# Swaps in a nanobody against the ribonuclease P protein component

The target was the ribonuclease P protein component from Pseudomonadota: MGDQSPDVDQADHHFRDAYRLRKTDEYSSVFAFKRAIKGRYLIVHFRPNGGDTARLGVVVAKKLARRAVERNRIKRVVREGFRLQRGTLPALDMIVRLHRPLKDATRTSVHEDLSGLLRRLPG

The starting nanobody, numbered sequentially along its chain, was: QVQLVESGGGLVQAGGSLRLSCAASGSLARYPFAGWYRQAPGKQRELVAAIFNDGIRNYADSVKGRFTLSRDNAKNTVYLQMNSLKPEDTAVYYCNVLRIRSYWGQGTQVTVSS

Predicted structure:
Amino acid sequence: MGDQSPDVDQADHHFRDAYRLRKTDEYSSVFAFKRAIKGRYLIVHFRPNGGDTARLGVVVAKKLARRAVERNRIKRVVREGFRLQRGTLPALDMIVRLHRPLKDATRTSVHEDLSGLLRRLPG
Amino acid sequence: QVQLVESGGGLVQAGGSLRLSCAASGSLARYPFAGWYRQAPGKQRELVAAIFNDGIRNYADSVKGRFTLSRDNAKNTVYLQMNSLKPEDTAVYYCNVLRIRSYWGQGTQVTVSS
Repeated sequence: MGDQSPDVDQADHHFRDAYRLRKTDEYSSVFAFKRAIKGRYLIVHFRPNGGDTARLGVVVAKKLARRAVERNRIKRVVREGFRLQRGTLPALDMIVRLHRPLKDATRTSVHEDLSGLLRRLPG
Repeated sequence: QVQLVESGGGLVQAGGSLRLSCAASGSLARYPFAGWYRQAPGKQRELVAAIFNDGIRNYADSVKGRFTLSRDNAKNTVYLQMNSLKPEDTAVYYCNVLRIRSYWGQGTQVTVSS
């Protein structure tokens, strides 16, 4: 425990893993809490996690973004926005979910939608 | 930094009631989340009840209909009314508030005998 002060690269890796929802039951737990706020393109589902830091899961359904490249791009935008703001976010488990297609939306539009939602979180 | 002090725990027979109180050292209105967690021996700490600044309350399925959370911002106190207690409700109960990070009380023991 006390000898786990990894260097910058190690810290970055462990840091990201610790902030990510990975297991199906973690996702189900957030959804079952039934709290959400809706933006133009994204929905943020959330629950208190009892810890000291926010954690993120991302859901982009094939029916809303049929190409894998597009889905991965959306996920990357969401993860980057979360990572940049994580230190100011409340200790919630969050799932950011696309809820409508991004027909005319730009990367900036998705970023702005996420930022607005994160500002509306309780906290 | 807020300090939280729980009270109201104790030994009670199954079917009985207890009311837990959590006194905050500062303005409770500054915290959009307030809630109660519990941890039974050998188990993970679990969220029992939460209240948000929009007034919406959430409860664990195992306590719905039996437990009621309330928040009195004028008294800087969070309450948990526990009715129809069961032996499986035996745990240490912790008060929690959240703005960016969580703040915790030291806990109060609730023991429900059959």

All structures and binding effects here were computed, not measured.

1. Honestly, the mutant with P to L at position 32 and N to K at position 53 looked like an improvement in predicted binding. In CDR1, proline had rested against target P122 and G123, while leucine reached P90, L92 and P122. Binder L98 also gained target L92. In CDR2, N53 had only grazed the target, and lysine made no lasting contact. Better filling of a hydrophobic patch was a plausible cause, though neither swap was tested alone. This became the working design.

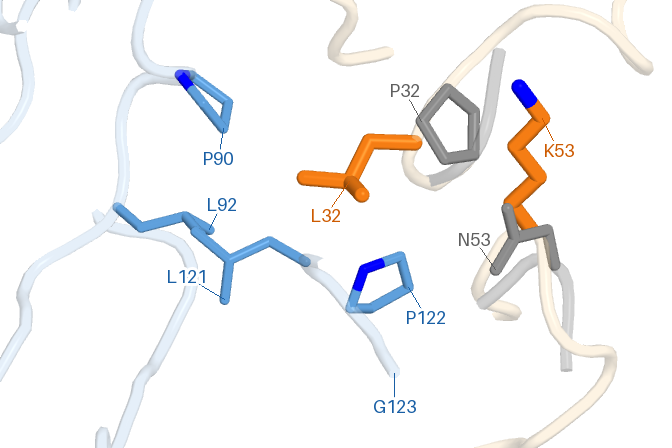
P to L at position 32 and N to K at position 53, with old side chains gray, new ones orange, and target P90, L92, L121, P122 and G123 blue. The close-ups each come from a single predicted structure, whose polar contacts are dashed; the text follows the consensus of the predictions, so the two can differ.

2. With N to M at position 58, the predicted association seemed to deteriorate. Both side chains lay against target F33 and R35, so the contacts did not explain the loss. Asparagine had hydrogen-bonded to the target F33 backbone in the starting model, which suggested a role for its amide. N58 stayed.

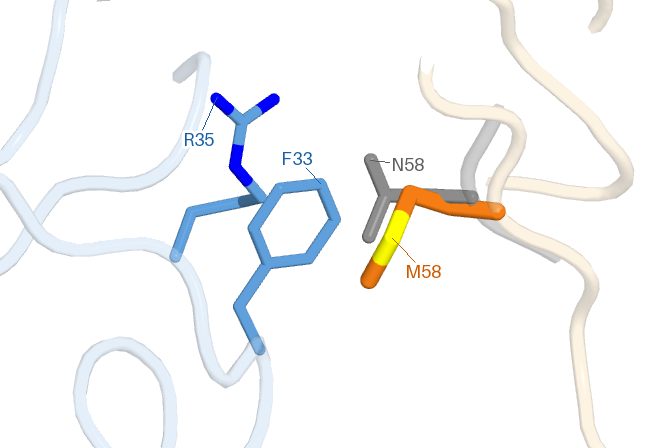
N to M at position 58, beside target F33 and R35.

3. What G to D at position 55 produced was essentially unaltered predicted binding. Neither residue held a contact with the target, so the added charge in CDR2 probably had no partner. The swap was not kept.

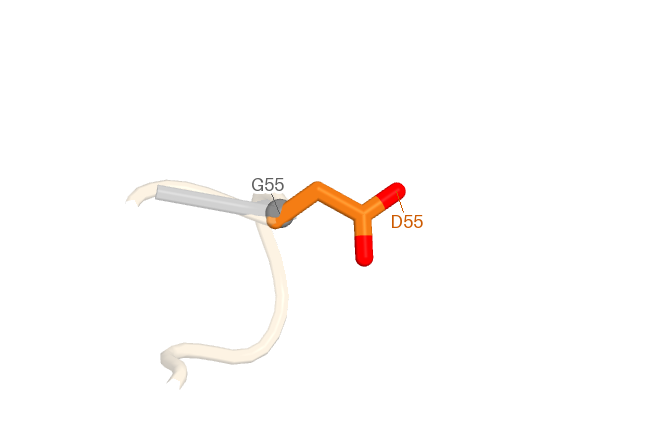
G to D at position 55, with no target residue near enough to draw.

4. Once I to G at position 56 and L to F at position 98 were made, the predicted interaction was severely undermined. I56 had leaned on target R35, and L98, in CDR3, on target P90, A91 and L92. The mutant could not be placed reliably and was dropped. Losing one side chain, crowding the other site with a ring, or both could have been responsible.

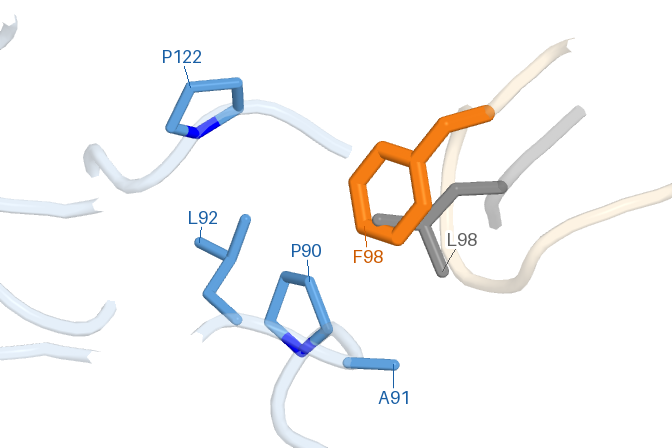
L to F at position 98, with target P90, A91, L92 and P122.

5. The mutant with D to Y at position 54 and R to N at position 101 honestly looked like a large step backward in the predictions. D54 had formed a salt bridge with target R35 and touched P122, whereas R101 only brushed target D52. No dependable arrangement emerged, and the pair was discarded. Tyrosine lacks the charge for that bridge, but the second swap may also have contributed.

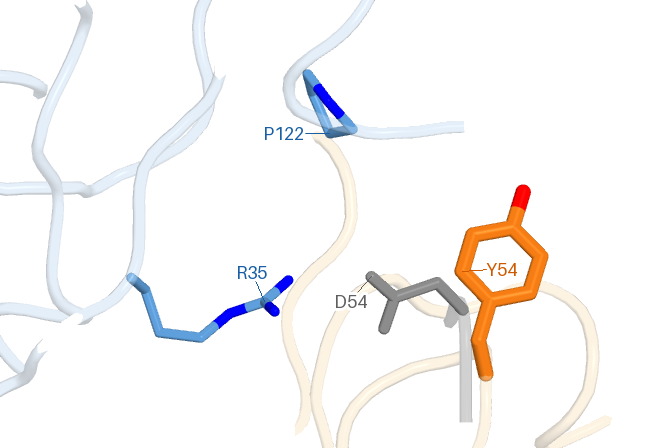
D to Y at position 54, with target R35 and P122.

6. With A to S at position 29, the modelled association seemed to hold. This CDR1 position had no stable target contact before or after, so the new hydroxyl apparently added nothing. The working design kept alanine.

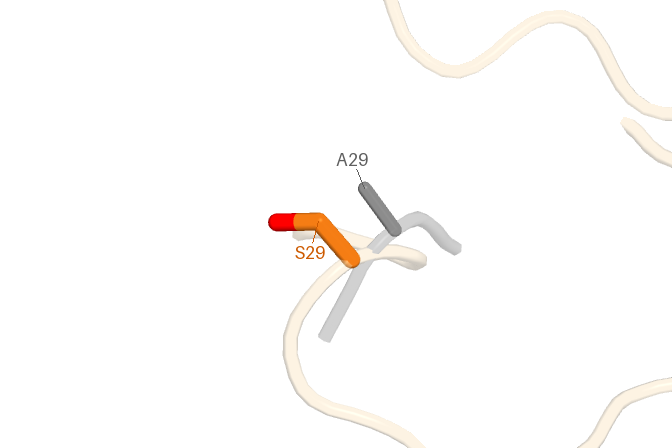
A to S at position 29, with no target residue close enough to show.

7. What L to W at position 32 and F to L at position 52 produced was much weaker predicted binding. Tryptophan kept target L92 and P122 but traded P90 for P48 and G123. The F52 ring had spanned target F33, F46, P48 and P122, while leucine reached only F33 and R35. Binder L98 also lost target P90 and L92, and binder I100 lost target T88. The pair seemed to disturb hydrophobic packing across the loops and was not kept.

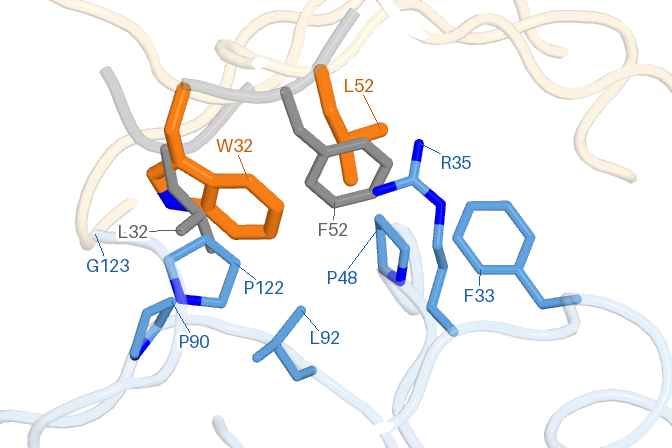
L to W at position 32 and F to L at position 52, among target F33, R35, P48, P90, L92, P122 and G123.

8. Once D to E at position 54 and L to F at position 98 were made, the computed interaction was badly undermined. The mutant had no trustworthy placement and was set aside. Glutamate kept the charge, but its extra length may have spoiled the bridge to target R35. Equally, phenylalanine may have fitted poorly where leucine had met target P90, A91 and L92.

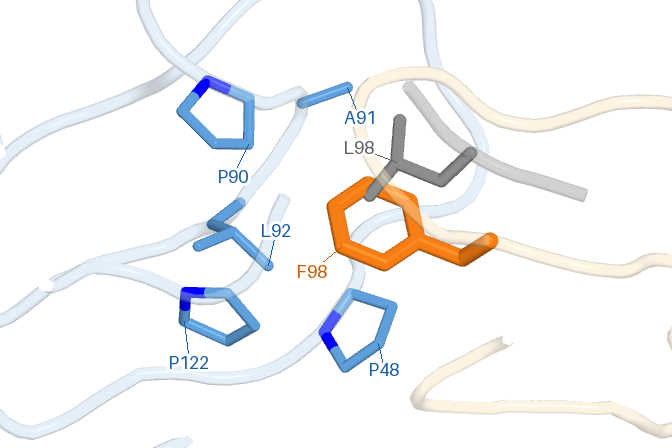
L to F at position 98, with target P48, P90, A91, L92 and P122.

9. Honestly, the mutant with F to P at position 33 and I to F at position 56 looked like a major predicted setback. Binder F33 had covered target P48, and I56 had lain against target R35. The new contacts were too uncertain to read. Proline might have distorted CDR1, or the larger ring might have crowded R35. Neither swap went forward.

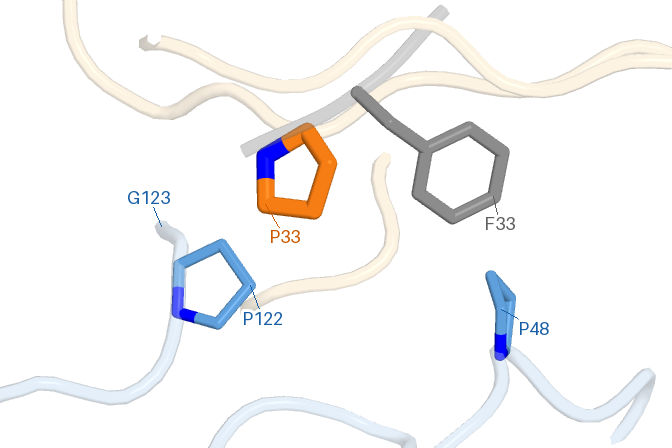
F to P at position 33, near target P48, P122 and G123.

10. With L to Y at position 98, the predicted association seemed to deteriorate. Tyrosine kept target P90 and A91 and added a hydrogen bond to the A91 backbone, but lost L92. The nanobody shifted: its L32 left target P90, L92 and P122 for G123, while its F33 and L47 picked up target L92 and R47, respectively. The new contacts apparently did not repay the displaced packing, and L98 stayed.

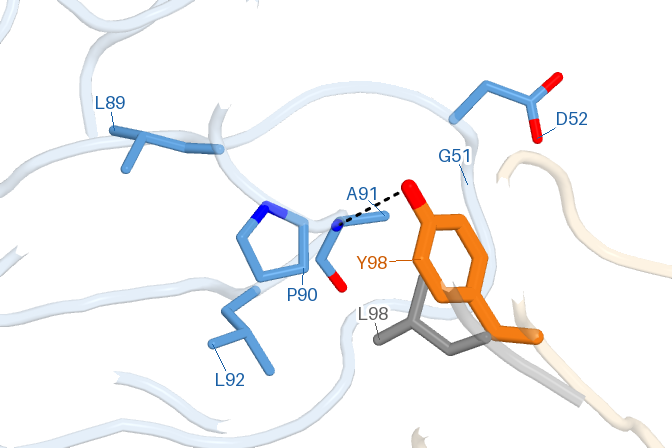
L to Y at position 98, with target G51, D52 and L89 through L92.

11. What S to L at position 102 produced was far weaker computed binding. This CDR3 serine had hydrogen-bonded to the backbone of target G51, and the mutant found no convincing binding position. Leucine's side chain cannot make that bond, and its nonpolar bulk probably suited the backbone poorly. The swap was rejected.

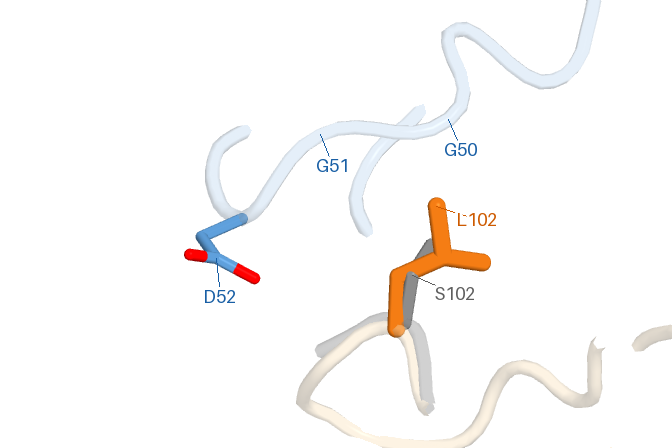
S to L at position 102, laid onto the earlier design's pose beside target G50, G51 and D52.

12. Once L to V at position 32 and R to N at position 101 were made, the modelled interaction was sharply undermined. The shorter valine kept target P90 and P122 but lost L92, while position 101 still only skimmed target D52. Lost reach may have mattered, but so may the lost positive charge, a change shared with mutant 5. Both swaps were dropped.

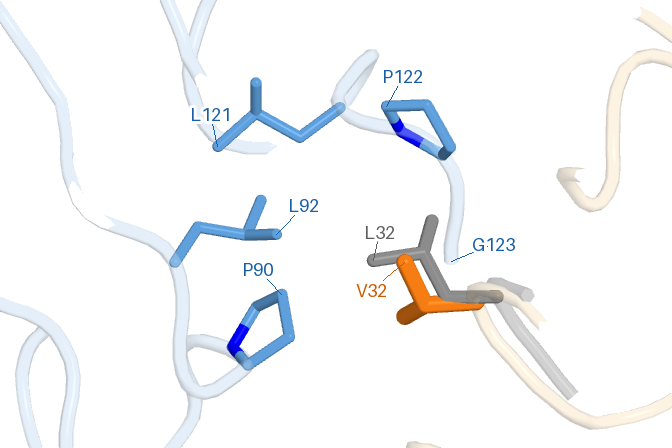
L to V at position 32, with target P90, L92, L121, P122 and G123.

13. The mutant with F to I at position 52 and S to R at position 102 frankly looked like a long step backward in predicted binding. It could not be positioned with confidence and was discarded. The pair removed the ring that met target F33, F46, P48 and P122, and put a long, charged side chain where serine had bonded to target G51. Either could have been costly.

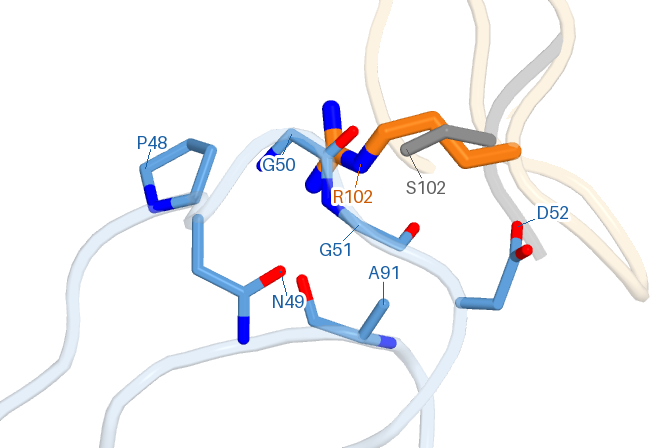
S to R at position 102, overlaid on the earlier design's pose with target P48 through D52 and A91.

14. With S to N at position 102, the predicted association seemed to improve. Asparagine kept the hydrogen bond to the target G51 backbone and also settled against G50, while binder L47 gained target P48. A modestly larger polar side chain apparently added contact without sacrificing the bond. This became the working design.

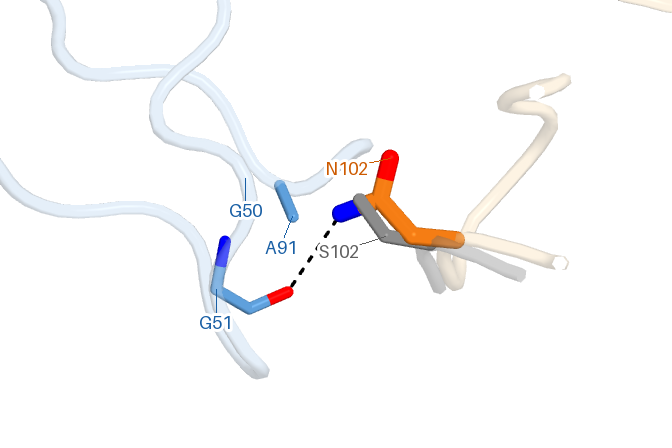
S to N at position 102, with target G50, G51 and A91.

15. What N to M at position 58 produced in this new background was, again, weaker predicted binding. Methionine still met target F33 and R35, although binder D54 lost its contact with target P122. The repeat suggested that this site preferred a compact amide to a longer nonpolar chain, and N58 remained.

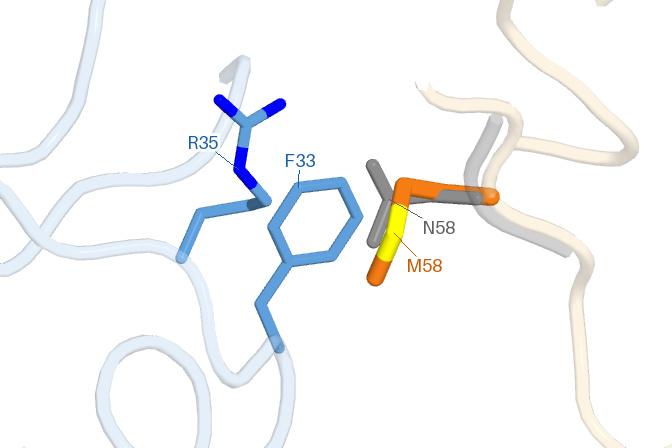
N to M at position 58, with target F33 and R35.

16. Once F to V at position 33 and R to T at position 57 were made, the predicted interaction was strengthened. Valine touched target P48 as phenylalanine had, and position 57 in CDR2 had no persistent contact either way. The contacts did not explain the gain or show which swap supplied it. Both entered the working design.

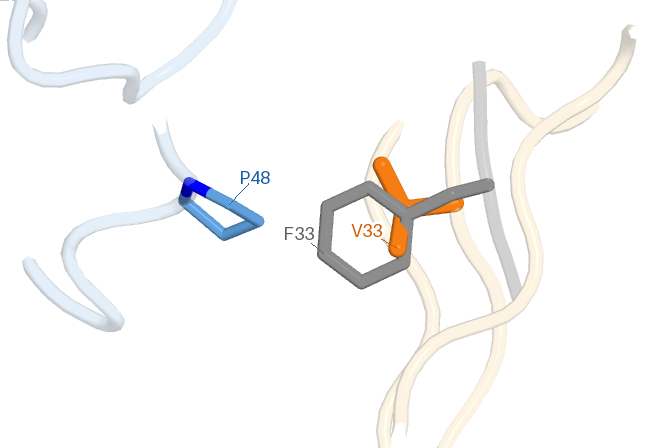
F to V at position 33, beside target P48.

17. Honestly, the mutant with V to S at position 33 looked like a wash in the predictions. Serine let go of target P48, while binder L32 gained target L121. These changes may have offset each other, or the lost contact may have mattered little. Valine stayed.

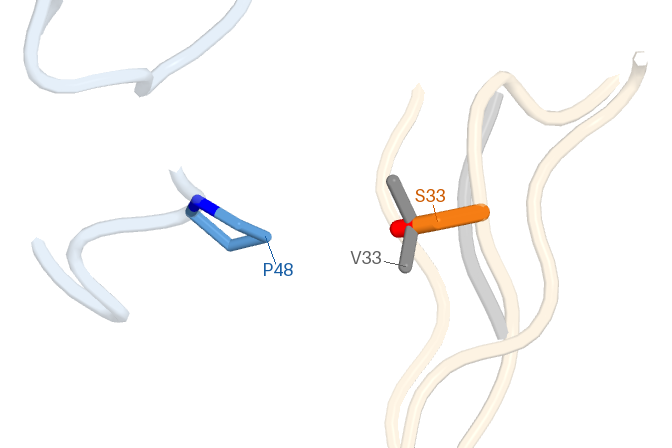
V to S at position 33, with target P48.

18. With I to L at position 56 and L to F at position 98, the computed association seemed to deteriorate greatly. I56 had rested on target R35, and L98 on target P90 and A91, but the mutant gave no reliable structure of the complex and was dropped. Every mutant with a ring at position 98 had fared worse, suggesting limited room, although phenylalanine was never tested alone.

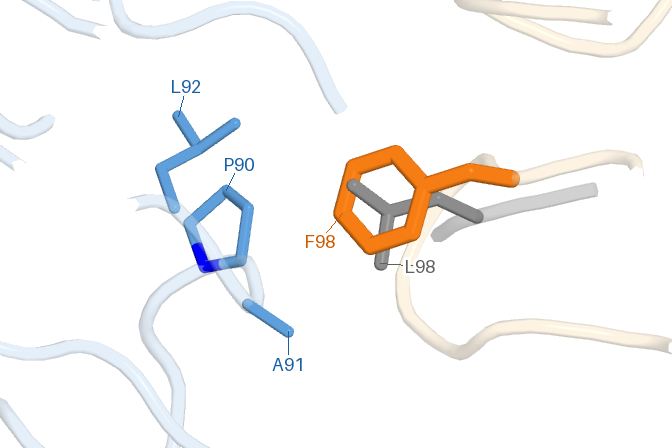
L to F at position 98, with target P90, A91 and L92.

The best design was mutant 16, predicted to bind far better than the start. It carried P to L at position 32, F to V at position 33, N to K at position 53, R to T at position 57 and S to N at position 102.

Its sequence was: QVQLVESGGGLVQAGGSLRLSCAASGSLARYLVAGWYRQAPGKQRELVAAIFKDGITNYADSVKGRFTLSRDNAKNTVYLQMNSLKPEDTAVYYCNVLRIRNYWGQGTQVTVSS

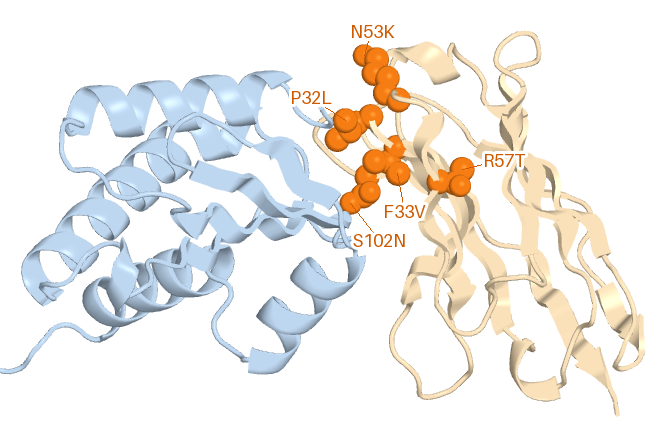
The whole final complex, with the target pale blue, the binder pale orange and the side chains that differ from the start as orange spheres.

Against this target, the predictions favored hydrophobic side chains of well-matched size: leucine at binder position 32 against target P90, L92 and P122, leucine at 98 against P90 and A91, and phenylalanine at 52 across F33, F46, P48 and P122. Binder position 33 needed no ring. Beside the target backbone, they favored compact hydrogen-bonding residues, with asparagine at 102 for target G51 and at 58 for target F33.

Binder D54 and I56 held target R35 through charge and packing, though both were changed only in paired swaps. Untested contacts completed the interface: binder I100 along target T88, L89 and A91, framework Y37, R45 and W104 around target G50, and framework L47 on target F33 and P48.

The clearest things to avoid, by these predictions, were methionine at 58, tyrosine at 98 and leucine at 102. With less certainty, the paired swaps also argued against phenylalanine at 98, arginine at 102, resizing L32, removing the F52 ring, and replacing D54, I56 or R101.